# Shaping a minibinder interface for an antibiotic biosynthesis monooxygenase

Target, an antibiotic biosynthesis monooxygenase from Actinomycetes: MTVIVTAEFTPKEGAYDQVVAALSPAIAEVHEEPGCLLYAIHESPTGQIMMIEKWESAELLDAHGAGDAVKRLNASLEGLLEKPVDVTRLVPIPAGTPHQGEL

Starting minibinder, 74 residues: GNLNLSKKEKKELAKEVRKLAKRVKKVLNTHQTRKLARAARKYADALEKGEAPEETARKLIKYAKYFKRLLAKQ

Modelled complex:
């Protein structure tokens, strides 16, 4: 079963561009990982950066979390965030057609 | 798109991925590589059974590429 992840990054005052710069290289790199179906950052109207991810399975998401790309990303973000990243795992609630109700 | 792989080519792809998975697990033996090797074997088995053969082969090509990259960084 696919897994959706939301990750909310809250940059410190003045660090927004630095957080974007730290996240940007991971986009292409993580898409090379088996199981990654979406890994993309979005601007929030309140100043946070929202990452939305889609993974083929929880097992492959776990492999990603244990991987070097995450370790490098965490190192590059050190000191740039006001608070820890708020990460949530979500599963689809089937409704309508799959085209309509599932990412 | 369509990969247009023959039955023989699919068998060779599955064999190649199994070899790479075994080597990655042996050389790197991390939490990540153990999970990836397990998943790769599952899809190699699925391809040999003919389950969703175009999609499964596409996944296996991605595993092979990623495993080769991991090994090259040693």

The target site is acidic. One side presents H31, E32, E33, P34 and C36, where a helix runs into a loop. The other runs from E56 to D68, with the small side chains of A63 and A66 among the carboxylates. Binder helix 3 mainly faces the first side, and helix 2 the second. All structures and binding effects described here are computed predictions, not measurements.

## 1. Y66F and R69K

What do the conservative mutations Y66F and R69K do to the starting binder?

They are expected to reduce affinity. Binder Y66 originally rests against target E32, E33 and P34, while R69 forms a salt bridge to E32. The mutant keeps a ring and a positive charge, yet cannot be placed reliably. The missing hydroxyl may matter, but neither mutation is tested alone.

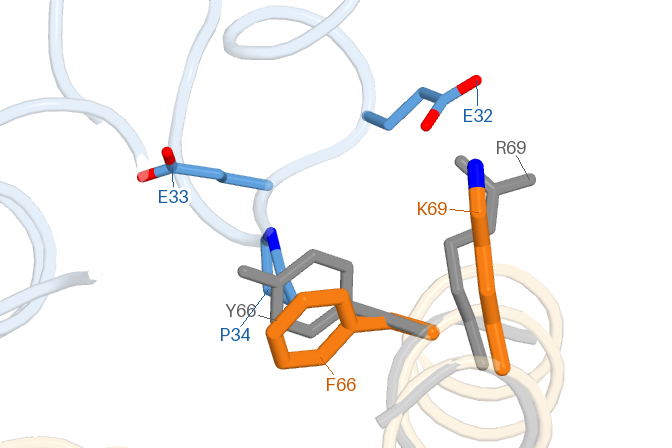
Y66F and R69K, overlaid on the earlier pose near target E32, E33 and P34, with old side chains gray, new ones orange and target residues blue. The close-ups each come from a single predicted structure, whose polar contacts are dashed; the discussion ignores those that don't recur across predictions.

## 2. Y43K and Y66W

How does the starting design respond to Y43K with Y66W?

The modelled interface deteriorates, and no dependable binding mode emerges. Binder Y43 packs against and hydrogen-bonds to target E56. Lysine offers a complementary charge but gives up the ring, while tryptophan at 66 may be too bulky beside target P34.

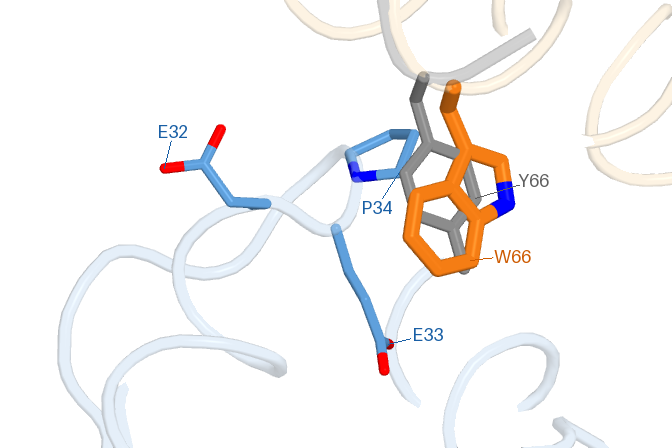
Y66W beside target E32, E33 and P34.

## 3. K59R and Y66Q

What follows from pairing K59R with Y66Q?

Affinity is expected to fall. Arginine could in principle preserve the salt bridge from binder K59 to target E56, but glutamine lacks the broad face that Y66 lays on the loop. The mutant's own contacts are uncertain.

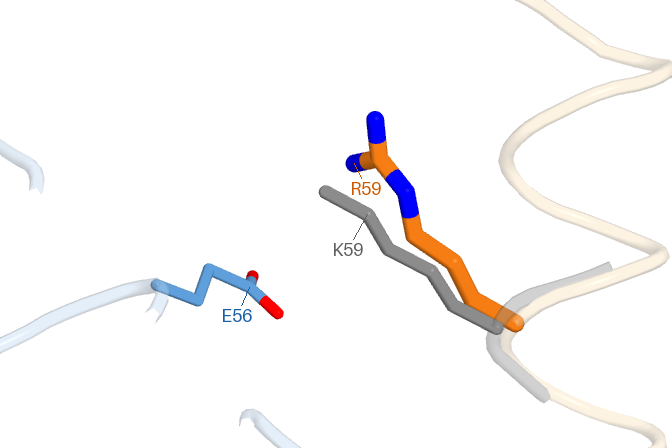
K59R, superimposed on the earlier pose beside target E56.

## 4. L36S and Y63A

What happens when L36S and Y63A shorten two side chains?

The modelled interface deteriorates. Binder L36 and Y63 both touch target P34, and L36 also reaches target A63. Trimming them probably strips cover from these nonpolar patches, which would fit the absence of a convincing complex.

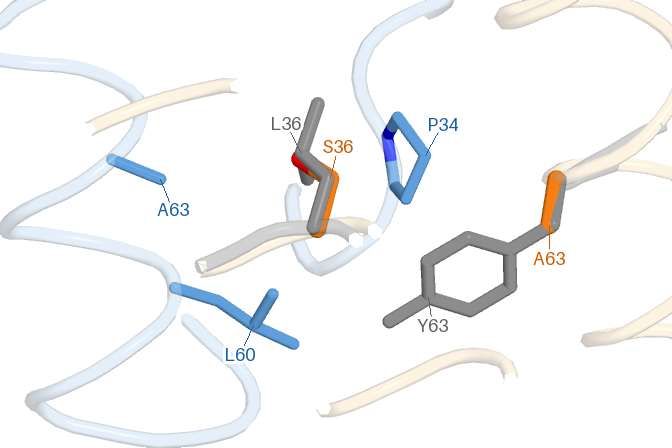
L36S and Y63A on the earlier pose, with target P34, L60 and A63.

## 5. A39F and K59H

How does the binder fare with A39F and K59H?

This pair is expected to reduce affinity. Binder A39 only grazes target L60, but there may be no room for phenylalanine. Histidine, mostly neutral, is a doubtful substitute in the salt bridge to target E56. Without a trustworthy placement, both explanations remain inferences.

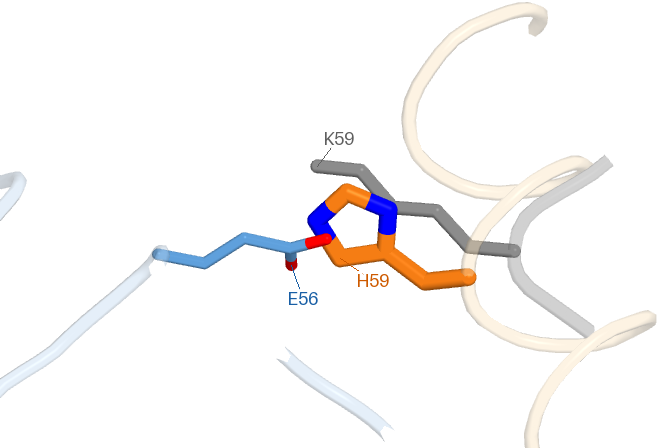
K59H next to target E56.

## 6. Y66R and R69Q

What if Y66R and R69Q move a positive charge along helix 3?

The modelled interface deteriorates, leaving the binder's position unresolved. Both the aromatic packing on the target loop and the original salt bridge to target E32 are removed, and the relocated arginine apparently cannot compensate.

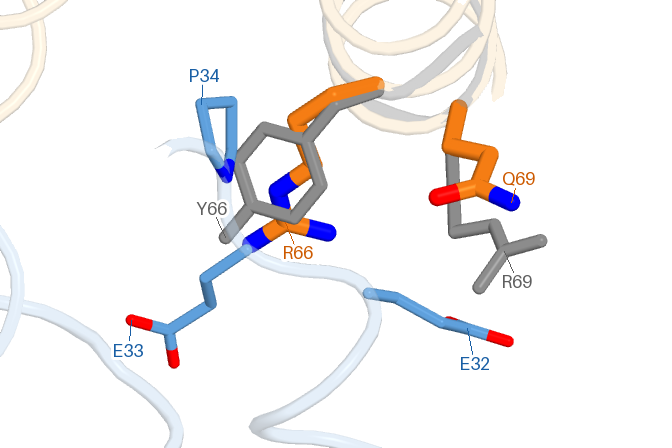
Y66R and R69Q on the earlier pose, near target E32, E33 and P34.

## 7. L28K and Y63W

What is the effect of L28K with Y63W?

Lower affinity is expected, with no well-defined complex. Binder L28, in helix 1, has no persistent target contact, so lysine might act through the binder's fold. Tryptophan might instead disturb the fit of binder position 63 against target P34.

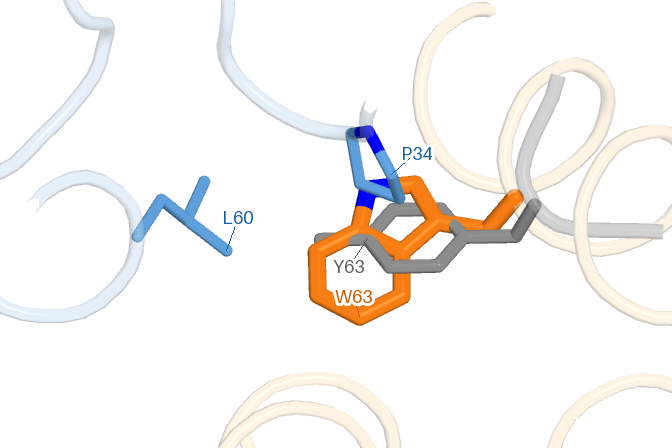
Y63W beside target P34 and L60.

## 8. K62N and R69N

How do two asparagines, K62N and R69N, compare with the original basic residues?

They are expected to reduce affinity. Binder K62 hydrogen-bonds to the backbone of target H31, E33 and C36, and asparagine is probably too short to do likewise. Position 69 also loses the charge that pairs with target E32. No reliable arrangement appears, and the start remains the best design so far.

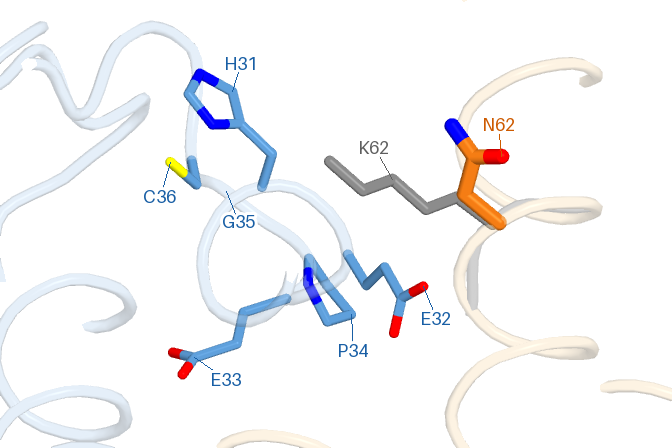
K62N on the earlier pose, facing target residues H31 through C36.

## 9. K35I and R69K

What comes of combining K35I with R69K?

The modelled interface improves greatly. Binder K35 lies against target D62 and A63; I35 keeps those contacts and adds target E59. K69 retains the salt bridge to target E32. A compact hydrophobic side chain plausibly fits this helix surface better than flexible lysine, even among acids, though its contribution is not isolated. Both mutations are carried forward.

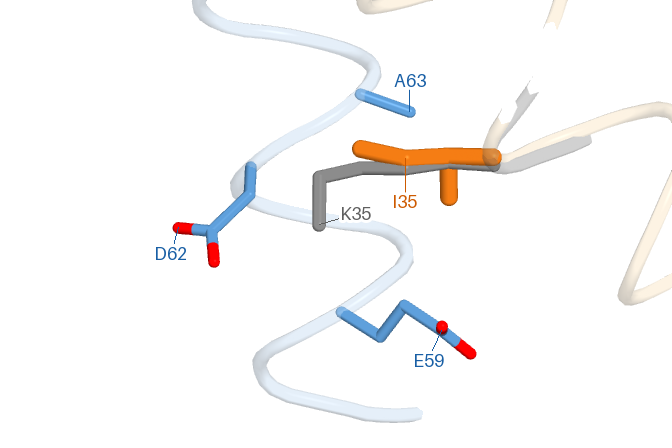
K35I against target E59, D62 and A63.

## 10. I35H and Y66H

Starting from mutant 9, what do I35H and Y66H do?

They are expected to reduce affinity sharply, and the binder has no clear resting place. Polar histidine may reproduce neither the packing of I35 around target A63 nor that of the larger Y66 ring around target P34.

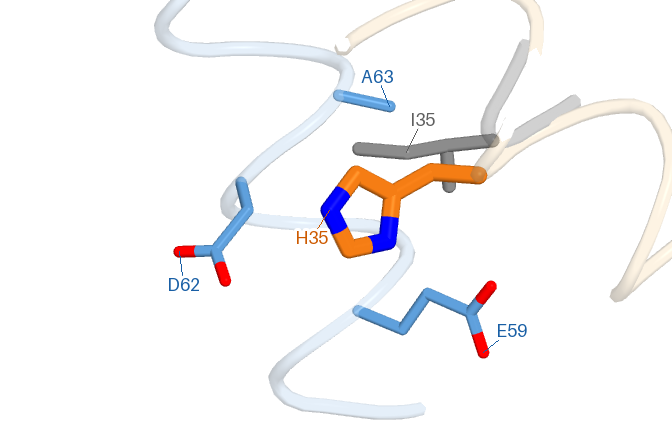
I35H near target E59, D62 and A63.

## 11. R38W and Y66L

How does the more hydrophobic pair R38W and Y66L perform?

The modelled interface deteriorates markedly. In the best design so far, binder R38 forms a salt bridge with target E59, which tryptophan cannot make. Leucine also replaces the flat ring on the target loop. Either loss could explain why no credible complex forms in the model.

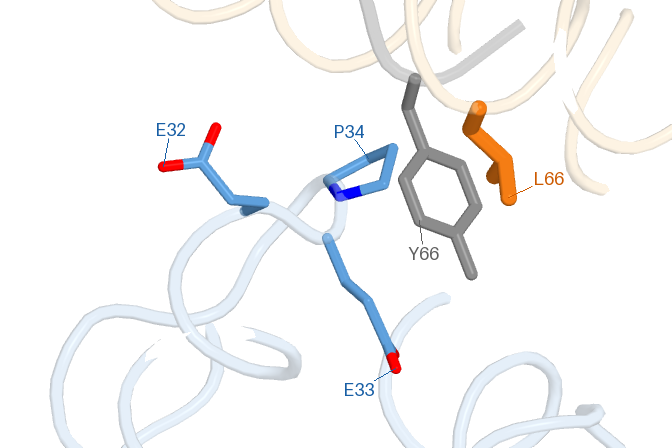
Y66L beside target E32, E33 and P34.

## 12. K62R and Y63W

What happens when K62R and Y63W enlarge neighbouring residues?

Affinity is expected to decrease. Binder R62 keeps the backbone hydrogen bonds to target H31, E33 and C36, but loses lysine's packing on E32, E33 and P34. W63 touches target L60 as well as P34. Elsewhere, binder Q32 gains a hydrogen bond to the target A63 backbone, and binder K42 a salt bridge to target E59. The lost packing may outweigh these additions, but the contacts alone do not settle it.

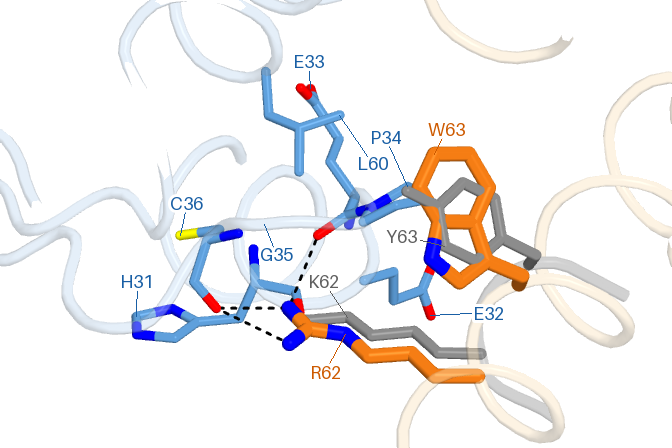
K62R and Y63W with target H31 through C36 and L60.

## 13. I35F and K69R

What results from I35F together with K69R?

The modelled interface deteriorates severely, and the binding geometry becomes uncertain. Arginine at 69 already pairs with target E32 in the starting design, so suspicion falls on phenylalanine, which may be too large for the spot I35 occupies against target E59, D62 and A63.

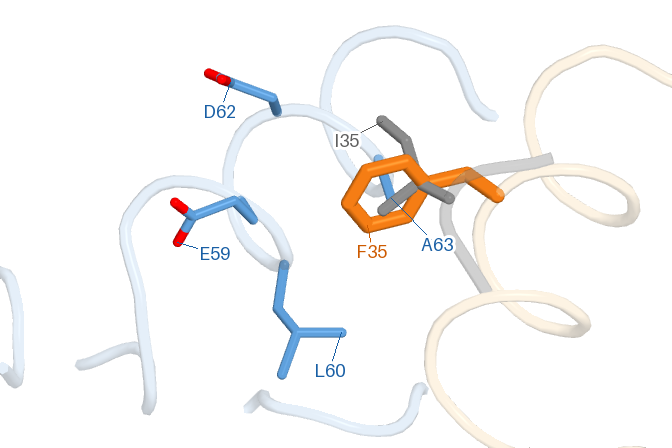
I35F among target E59, L60, D62 and A63.

## 14. Q32D and Y66K

How do the new charges of Q32D and Y66K affect the design?

A large drop in affinity is expected. Binder Q32 sits against target A63, A66 and G67, where aspartate might be repelled by nearby target D62 and D68. Lysine at 66 gives up the aromatic packing. The model offers no firm replacement contacts.

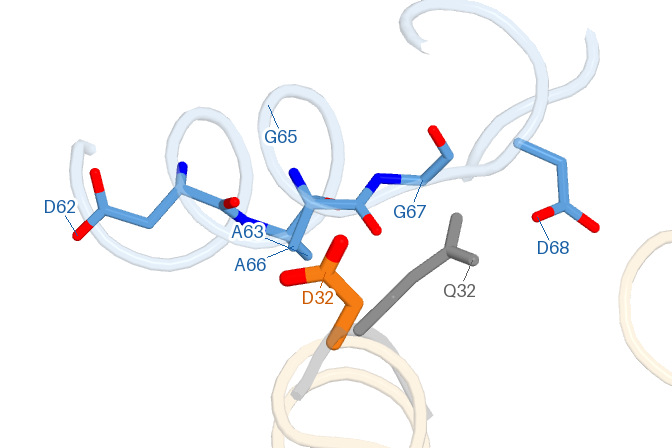
Q32D on the earlier pose, near target D62, A63 and G65 through D68.

## 15. Y63E and Y66I

What if Y63E and Y66I replace both tyrosines of helix 3?

The modelled interface deteriorates greatly, with no secure placement. Both rings normally lean on target P34. Their removal probably uncovers the proline, while glutamate brings negative charge toward an acidic surface.

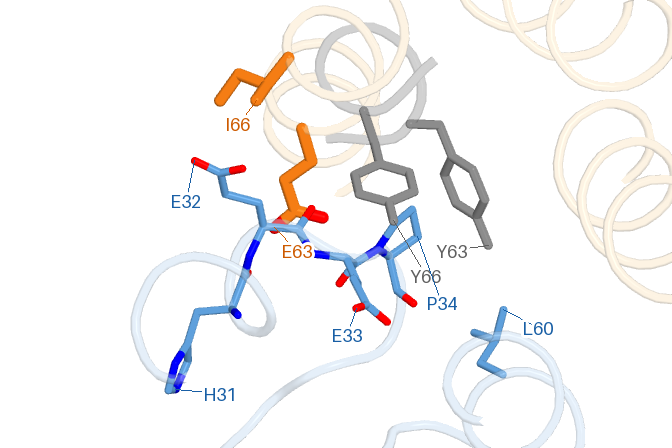
Y63E and Y66I on the earlier pose, with target H31 through P34 and L60.

## 16. H31K and K73E

What do H31K and K73E do at the margins of the interface?

They are expected to enhance affinity. Binder K31 touches target A66, as the histidine did, and its charge may suit the acidic site. E73 makes no lasting target contact, but replaces a lysine close to target R72, plausibly relieving repulsion. The gain comes even though binder K69 loses its salt bridge to target E32. Both mutations are kept, with their separate shares unknown.

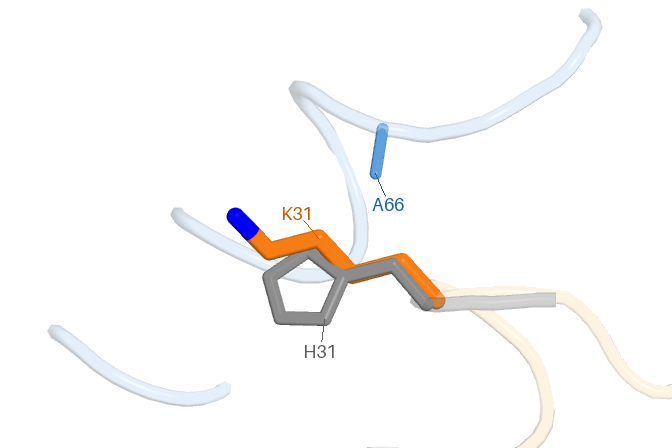
H31K beside target A66.

## 17. R38Y and Y66I

How does mutant 16 respond to R38Y and Y66I?

Its modelled interface deteriorates substantially. Tyrosine cannot replace the charge that binder R38 offers target E59, and isoleucine probably covers target E32, E33 and P34 less well than Y66. The new contacts cannot be assigned with confidence.

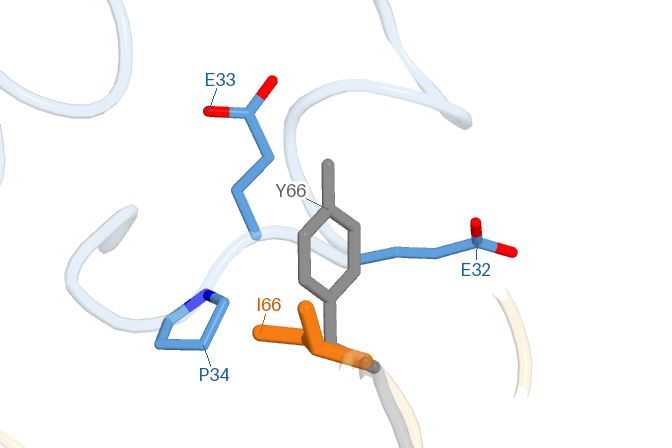
Y66I on the earlier pose, beside target E32, E33 and P34.

## What this target wants from a binder

The best design overall is mutant 16, which carries H31K, K35I, R69K and K73E and is predicted to bind far better than the start.

Its sequence: GNLNLSKKEKKELAKEVRKLAKRVKKVLNTKQTRILARAARKYADALEKGEAPEETARKLIKYAKYFKKLLAEQ

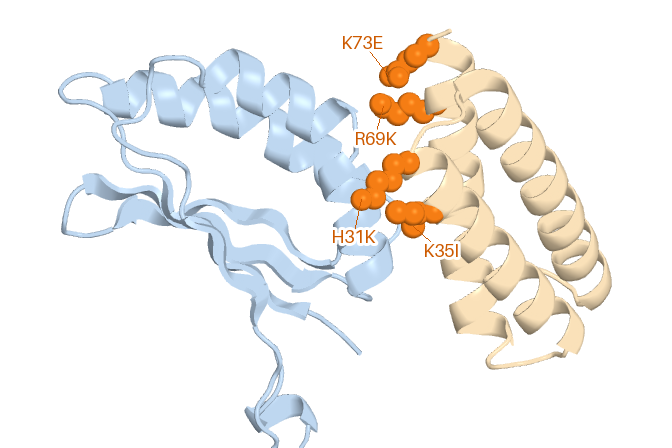
The final complex, with the target pale blue, the binder pale orange and side chains that differ from the start as orange spheres.

On binder helix 2, the predictions favor aliphatic I35 and L36 around target A63, neutral Q32 against target A63 and G67, and positive R38 opposite target E59. On helix 3, they favor K59 paired with target E56, K62 reaching the target loop's backbone, and tyrosines at 63 and 66 over target P34. At the margins, the preferred design has lysines at 31 and 69 and avoids a positive residue at 73, near target R72.

The predictions disfavor mutants with rings at binder positions 35 or 38, acids at 32 or 63, or shortened side chains at 36 and 62. Every mutant replacing Y66 also fares worse, although mutations always come in pairs, so individual preferences remain inferred. Overall, this acidic site appears to reward snug nonpolar packing alongside well-placed positive charge.